The target was the lysine N-acyltransferase MbtK from a Chloroflexia bacterium.

Target sequence: MTDREERVVFRPLAEGDLPRLARWLADPEVATWWRQAELSLEAMIGQYLPAIEGSDPTRCFVIVIDGLDAGMIQTYFIADHPAYARQIGMPLGSVATDLLIGETALRGQGWAMPLLRAFLRRIVFGEMCAKLAVIAPEPANRRGVHVYERAGFRWLKTVRIEDENPLESGLEYVMVQTPEEFVAGDHAGR

Starting nanobody, numbered sequentially: QVQLVESGGGLVQAGGSLRLSCAVSGRTLIIGAVGWFRQAPGKEREFVAGIRWGSGTTYVADSAKGRFTISRDNAKNSVYLQMDSLKPEDTALYYCAAAAYGPHVYLSAEEDYNYWGQGTQVTVSS

In silico complex, binder last:
């Protein structure tokens, strides 16, 4: 665990966070890899309220760095999404994570790796007891892939997912980390 | 907690048109997508067309492209399937279905839909 990990807090997403999340998603640098088709408050409420209220098992958090709301991270058991689970072909107990750093001043400053390791420690391997952590950027997102490798993920396979969103390529660069690999990474100074 | 009621089915001549309606009620705020599926006698249910509630993005099965159009009216919480150039092979029981919002909801994947209507019959005579 690094000094930077201790400066990161994950606060459950609340309805009041949605205007700021919409502004983060409108940022072209964020939108390149996190493509949101509709950003009206009504659409944002419809999309996130089920997770906020607990009726959707997807868990959404605000990333807080040094007391400042910096981004959003979400996580879910892959099996809770049947069509995706069938196409991606991951073992039972696999937990996927998606994240964005919304504040421009915090992007490119080395925060992604320590915040991701903090999230894996506390939520994915901790609270959710995941058998396998999964993160699956587009292969074209080379910066993201590099960050995830630094965070202890390794490539497992690249799959083509049927994608009905015209903004998505359908390609997923499936990267994984076991609890044992995570612990080994701690001992190696990750 | 979400109900779907289809209407607009009936008997029509080949080459004709029909418009199906799906009224969505109950806890509609959580609905992220609405789709139309159909099942002909002795066949498996198949996807026809779907629409994302927030964006209005549509996806239409290859068998219906160019002939069927899906649309929505958010003020009335309704989704419509306009069916033109109807063929006898379009004869089926047509179902409206809704999916809650989520990170991996696919319009064409029947298993992603949580709520289903009772169906409305469309019969196309030659």
């Amino acid at each position: 665990m690094t000094d930077r990990e201790e400066r990161v807090v994950f606060r459950p997403l609340a309805e009041g966070d949605l205007p700021r999340l919409a502004r983060w998603l409108a940022d072209p640098e964020v939108a390149t890899w996190w493509r949101q088709a509709e950003l009206s408050l009504e659409a944002m409420i419809g999309q996130y309220l089920p997770a906020i209220e607990g009726s959707d098992p997807t868990r959404c958090f605000v990333i807080v760095i040094d007391g400042l709301d910096a981004g959003m991270i979400q996580t879910y058991f892959i099996a809770d999404h049947p069509a995706y689970a069938r196409q991606i072909g991951m073992p039972l107990g696999s937990v996927a994570t998606d994240l964005l750093i919304g504040e421009t001043a915090l992007r490119g400053q080395g925060w992604a790796m320590p915040l991701l390791r903090a999230f894996l420690r506390r939520i994915v391997f901790g609270e959710m007891c995941a058998k396998l952590a999964v993160i699956a950027p587009e292969p074209a997102n080379r910066r993201g892939v590099h960050v995830y490798e630094r965070a202890g993920f390794r490539w497992l396979k690249t799959v083509r997912i049927e994608d009905e969103n015209p903004l998505e390529s359908g390609l997923e660069y499936v990267m994984v980390q076991t609890p044992e690999e995570f612990v080994a990474g701690d001992h190696a100074g990750r | 907690q979400v109900q779907l009621v289809e209407s607009g089915g009936g008997l029509v001549q080949a080459g004709g048109s029909l418009r199906l309606s799906c009224a969505v009620s109950g806890r509609t705020l959580i609905i992220g997508a609405v789709g139309w599926f159909r099942q002909a006698p002795g066949k498996e249910r198949e996807f026809v067309a779907g629409i994302r509630w927030g964006s209005g993005t549509t996806y239409v099965a290859d068998s219906a492209k160019g002939r069927f159009t899906i649309s929505r009216d958010n003020a009335k919480n309704s989704v419509y399937l306009q069916m033109d150039s109807l063929k006898p092979e379009d004869t089926a029981l047509y179902y409206c279905a809704a999916a809650a919002y989520g990170p991996h909801v696919y319009l064409s994947a029947e298993e992603d839909y949580n709520y289903w209507g009772q169906g409305t019959q469309v019969t196309v005579s030659s």

All structures and effects on binding were computed predictions, not measurements.

The first mutant, E111Y, replaced a CDR3 glutamate that lay against target P82 and A83 and formed a salt bridge with target R86. The predicted verdict was a greatly impaired binder. No reliable complex emerged, plausibly because neutral tyrosine could not replace the charge pairing.

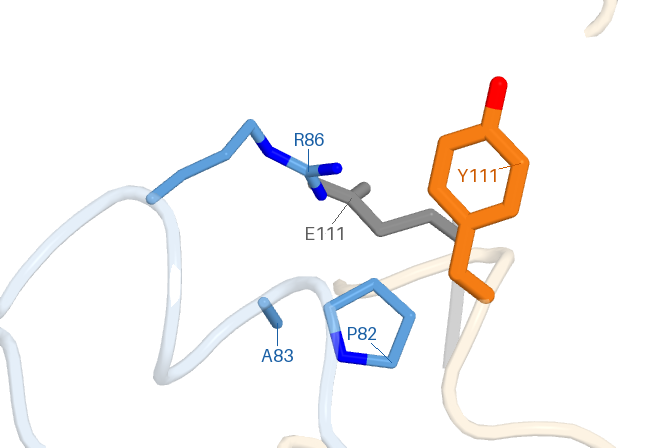
E111Y near target P82, A83 and R86, with the old side chain gray, the new one orange and target residues blue. Here and below, any dashes link polar atoms that lie close in one sampled model; some don't hold up in repeat predictions, and the text doesn't count them.

P103L/L107Y altered two CDR3 residues: P103 rested on target Y76 and H81, while L107 contacted target E164 and hydrogen-bonded to it through the backbone. Predicted binding was diminished, and the pose became uncertain. Either the loss of proline's rigidity or the added bulk could have disturbed the loop.

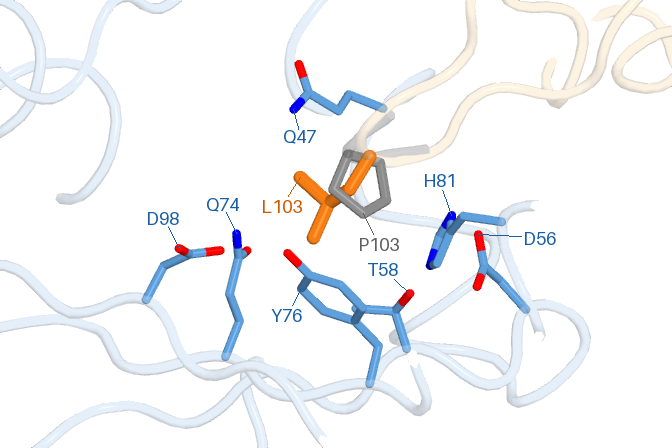
P103L among target residues including T58, Y76 and H81.

Y101L/P103R/H104I changed Y101, which lay on target G46 and Q47, together with P103 and H104, which hydrogen-bonded to target Y76 and packed against Y76 and Y84. Modelled with the target, it appeared a much weaker binder and had no dependable pose. Isoleucine could not retain the side-chain hydrogen bond, although any of the three mutations might have contributed.

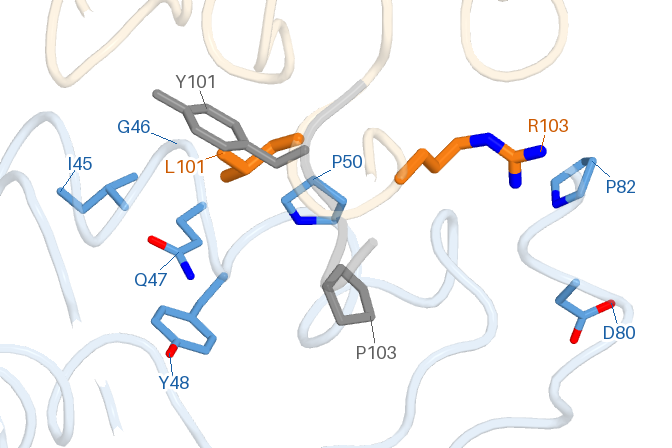
P103R and Y101L, laid onto the earlier design's pose, near target G46, Q47, P50 and P82.

A99G/D112N combined CDR3 mutations at A99, which had no stable target contact, and D112, which hydrogen-bonded to the backbone of target A83. There was reason to expect weaker binding. The nanobody could not be placed with confidence, perhaps because glycine loosened the loop or asparagine was a poorer hydrogen-bond acceptor.

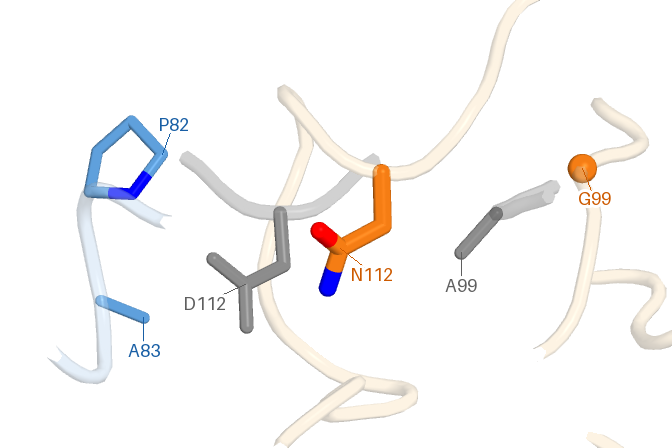
D112N and A99G with target P82 and A83.

R27Y/G54F/D112E spanned all three CDRs. R27 formed a salt bridge with target E53, G54 grazed target E38, and D112 bonded to target A83. When these mutations were introduced, predicted binding declined sharply, leaving no credible pose. The lost charge, a bulky ring in place of glycine and the longer acid were all possible causes.

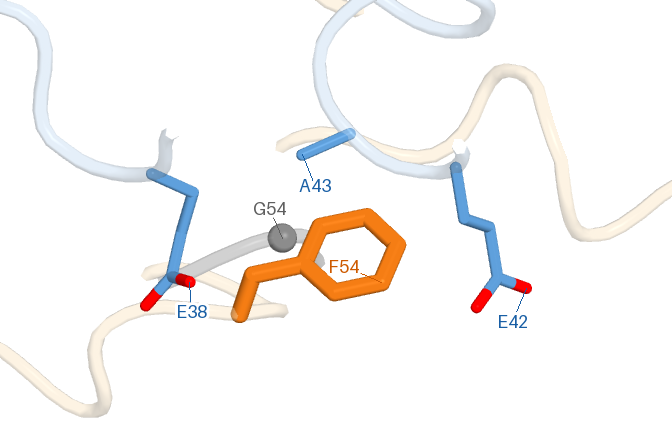
G54F beside target E38, E42 and A43.

Y106P/L107N replaced CDR3 Y106, which packed against target A83, Y84 and I161, and its neighbor L107, which contacted target E164. The computed effect on binding was strongly unfavorable, and the binding mode was unresolved. Losing two large packing side chains and constraining the backbone with proline probably undermined this stretch.

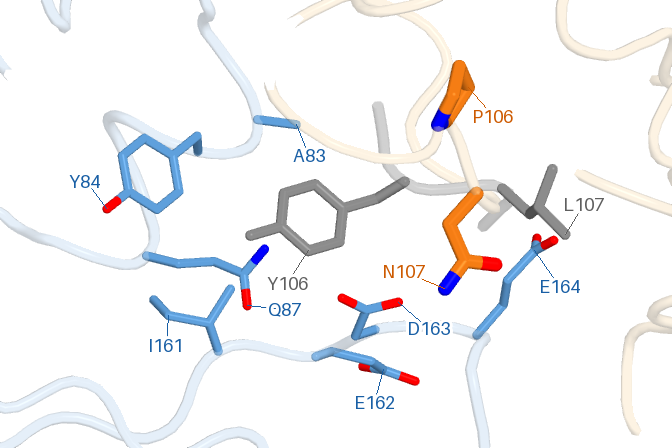
Y106P and L107N near target A83, Y84, I161 and E164.

Y106F removed only the hydroxyl from the ring lying on target A83, Y84 and I161. The prediction was an improved binder, which became the incumbent, the best design so far and the parent of subsequent mutants. F106 kept all three contacts, suggesting that this largely nonpolar patch suited the ring and that the hydroxyl had been costly to bury.

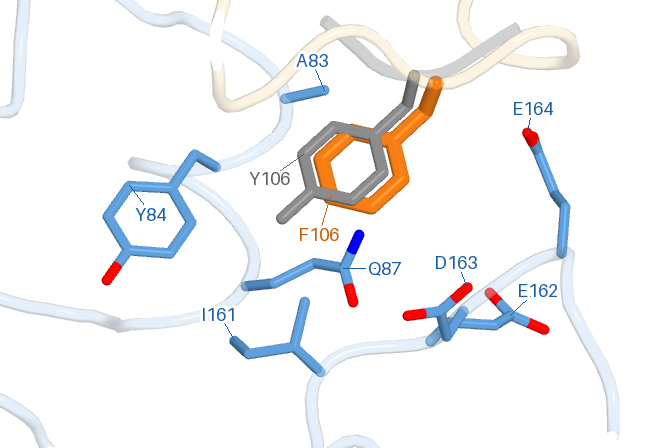
Y106F with target residues including A83, Y84 and I161.

I30T placed a smaller, polar residue in CDR1, where isoleucine had rested on target P50. Predicted binding was essentially preserved, and the incumbent was retained. T30 only brushed target P50 and S55, so the original packing had probably contributed little.

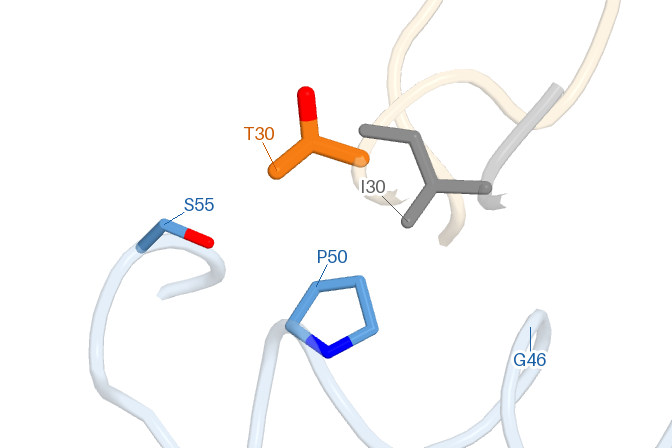
I30T near target G46, P50 and S55.

H104R replaced the histidine that hydrogen-bonded to target Y76 and, in the incumbent, packed against target Y76, H81 and Y84. In the modelled complex it appeared a much stronger binder, and it was carried forward. R104 kept those contacts and added a hydrogen bond to target Y84 and a salt bridge with target E172. Its length and positive charge likely suited an aromatic pocket with an acid within reach. Elsewhere, binder Y101 and P103 gained contacts with target D56 and T58, respectively, while binder R27 and I30 lost theirs with target E53 and P50.

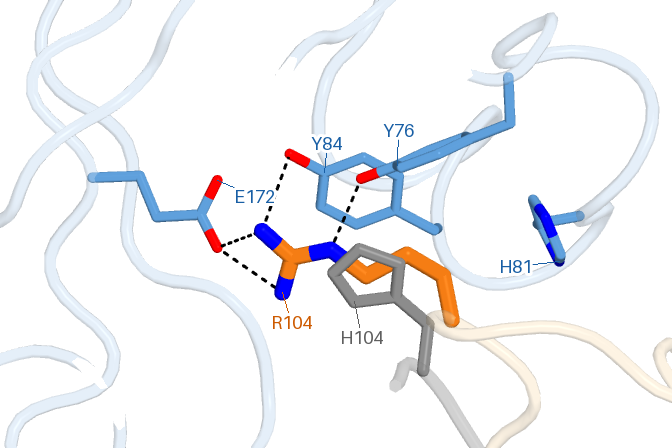
H104R with target Y76, H81, Y84 and E172.

A100F/V105D changed CDR3 A100, which had no persistent target contact, and V105, which lightly touched target H81. Much weaker binding was expected from the model, and the incumbent stood. F100 nevertheless packed on target P50, S55 and D56, and D105 hydrogen-bonded to target H81. Binder R27 and R104 gained salt bridges with target E53 and D98, whereas binder R52 lost its bridge to target E164 and Y101 lost some packing. These contacts did not explain so large a decline.

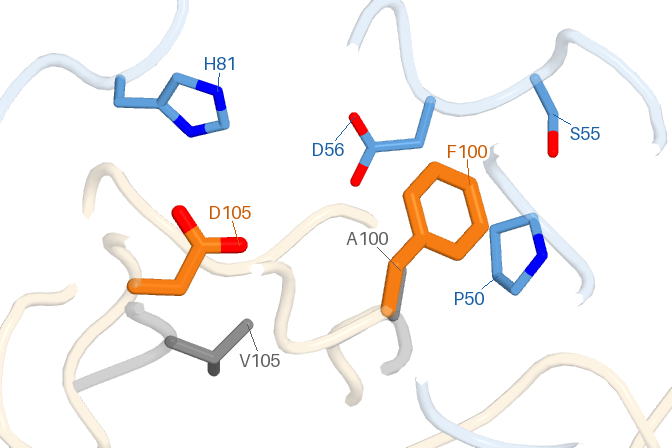
A100F and V105D near target P50, S55, D56 and H81, with the old binder laid onto the new pose.

A33V/W53G/A100F mutated one residue in each CDR, none in steady contact with the target. With these mutations, predicted binding improved, giving a new incumbent. F100 packed on target P50 and S55, while V33 and G53 made no stable contacts. Binder N74 gained a hydrogen bond to target E42, and binder Y101 left target P50 and D56. The new ring may have supplied useful packing, but indirect effects of the other mutations could not be excluded.

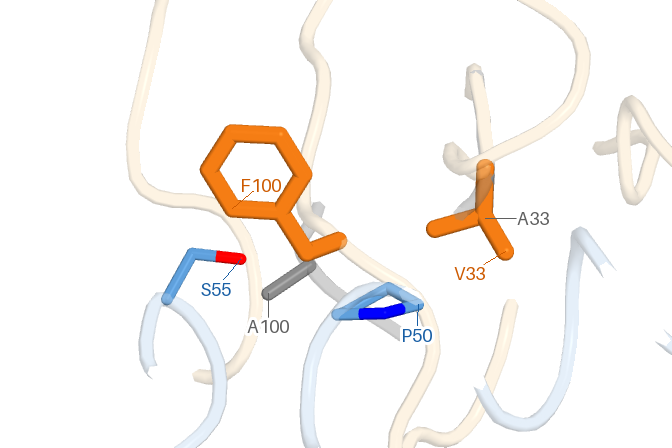
A100F and A33V with target P50 and S55, the old binder laid onto the new pose.

I30W/R104M/E111L replaced I30, now against target E42, and the two residues that formed salt bridges with target E172 and R86. The predicted effect was highly unfavorable, with no trustworthy pose. Methionine and leucine could offer packing but no charge pairing, a likely cause, though the bulk of tryptophan may also have mattered.

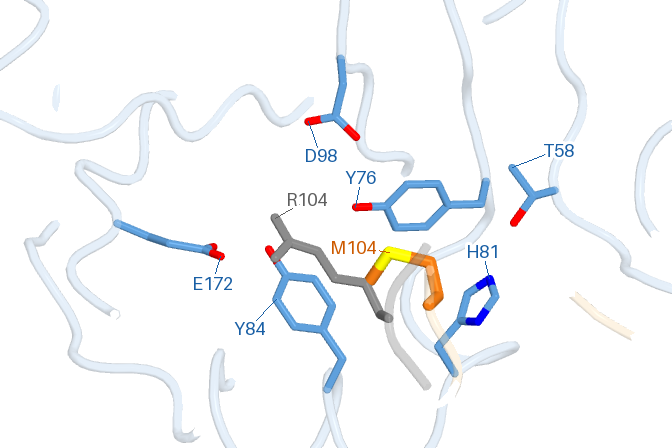
R104M among target residues including Y76, H81, Y84 and E172.

S55H/F106R altered CDR2 S55, which touched target E38, and F106, then packed against target Y84, I161 and E164. The computed verdict was a severely impaired binder without a settled pose. Arginine may have been poorly suited to the nonpolar part of this patch despite the nearby acid, but its effect was not separated from that of histidine.

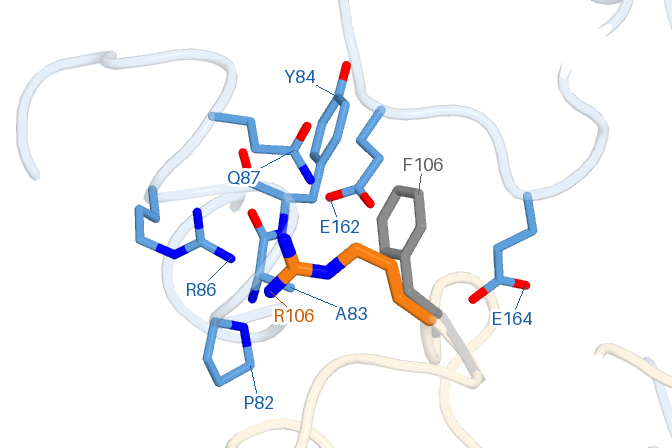
F106R, laid onto the earlier design's pose, near target A83, Y84, R86 and E164.

R104F/L107H substituted the arginine bonded to target Y76, Y84 and E172 and the leucine lying on target E164. Predicted binding was greatly diminished, and no convincing complex formed. Phenylalanine could make none of arginine's polar bonds, suggesting that an aromatic ring alone was insufficient here, although L107H may have shared responsibility.

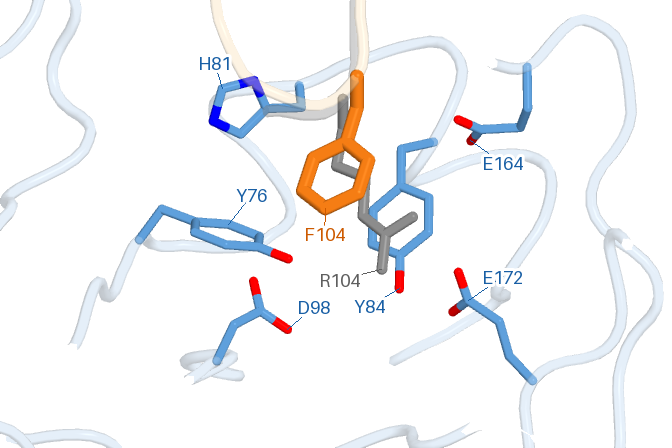
R104F among target residues including Y76, Y84, D98 and E172.

V105D was next tested alone, at a position with no steady target contact in the incumbent. As modelled, it was a far weaker binder with an uncertain pose. Valine may have supported the shape of CDR3, or aspartate may have been repelled by the acidic target surface. This result also made V105D the likelier cause of the decline with A100F/V105D.

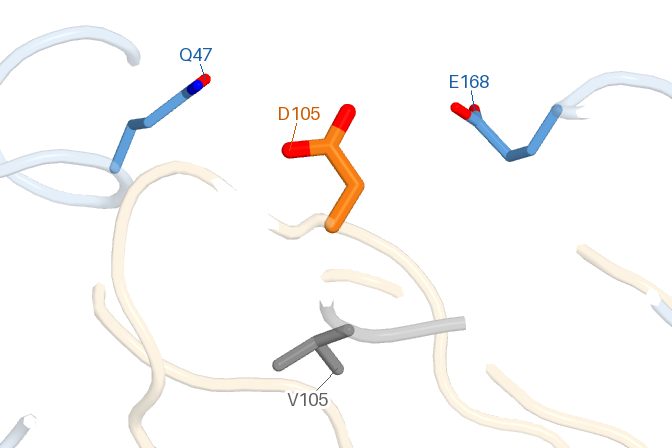
V105D with target Q47 and E168.

I31V/Y101P changed two residues facing one target helix: CDR1 I31 packed on its I45, L49 and P50, and CDR3 Y101 on its G46 and Q47. The model gave reason to expect stronger binding, and the mutant became the incumbent. V31 retained target L49 and P50, while P101 contacted target Q47 and P50. The backbone of binder G102 gained a hydrogen bond to target D56, and binder R52 lost its salt bridge with target E164. Smaller side chains may have let the loops settle differently, but neither mutation was tested alone.

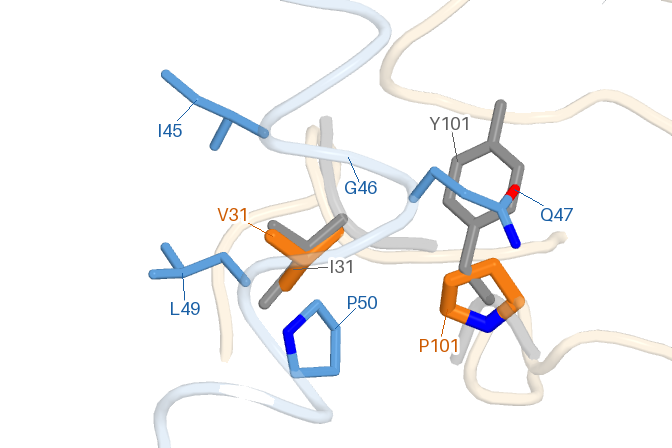
I31V and Y101P beside target I45, G46, Q47, L49 and P50.

G32L/P101Y replaced CDR1 G32, which had no stable target contact, and restored tyrosine where proline had touched target Q47 and P50. When the pair was introduced, predicted binding improved, and both mutations were kept. Y101 returned to target G46 and Q47, while L32 made no steady contact. Binder R27 bonded to target E53 and S55, and binder I30 packed on target I45. Lost were the bonds from binder R72 and N74 to target E42 and from binder G102 to target D56. Leucine may have helped organize CDR1, although its contribution was not isolated; proline at position 101 was evidently dispensable.

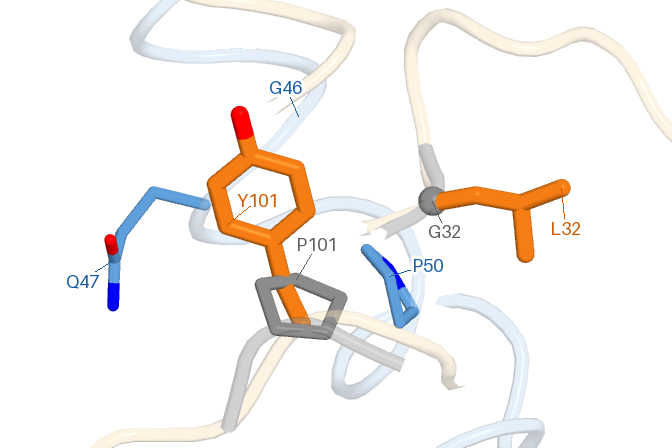
P101Y and G32L with target G46, Q47 and P50.

This mutant was the best overall, carrying I31V/G32L/A33V/W53G/A100F/H104R/Y106F. It had a confidently modelled interface and was predicted to bind far better than the starting nanobody.

Final sequence: QVQLVESGGGLVQAGGSLRLSCAVSGRTLIVLVVGWFRQAPGKEREFVAGIRGGSGTTYVADSAKGRFTISRDNAKNSVYLQMDSLKPEDTALYYCAAAFYGPRVFLSAEEDYNYWGQGTQVTVSS

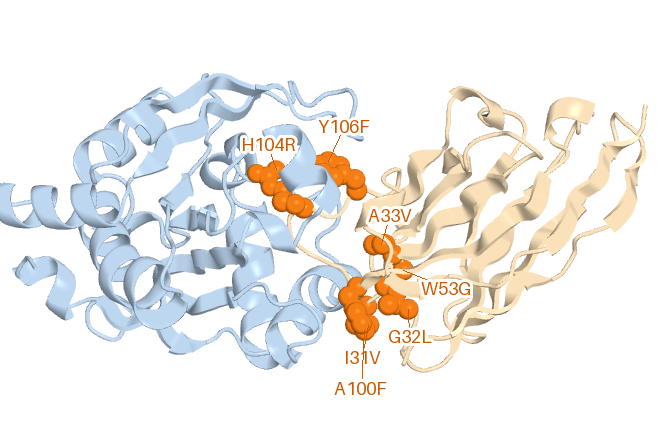
The final complex, with the target pale blue, the binder pale orange and side chains that differ from the start as orange spheres.

The predictions favored an interface carried mainly by CDR3. The best-supported preferences, each from a single mutation, were arginine at binder position 104, reaching past target Y76, H81 and Y84 to E172, and phenylalanine at 106, on target A83, Y84 and I161. Around these, the favored design kept binder P103 on target Y76 and H81, E111 paired with target R86, and D112 bonded to target A83. Binder R52, Y59, L107 and S108 converged on target E164. The target helix from E42 to E53 was met by nonpolar and aromatic binder residues at 30, 31, 100 and 101 and by the positive charge of R27, although position 30 had tolerated threonine and position 101 proline.

The predictions argued most directly against aspartate at binder position 105 and tyrosine at 111. Nonpolar residues at 104, proline or arginine at 106, and replacements of P103, L107 or D112 were also disfavored, but only in combination with other mutations.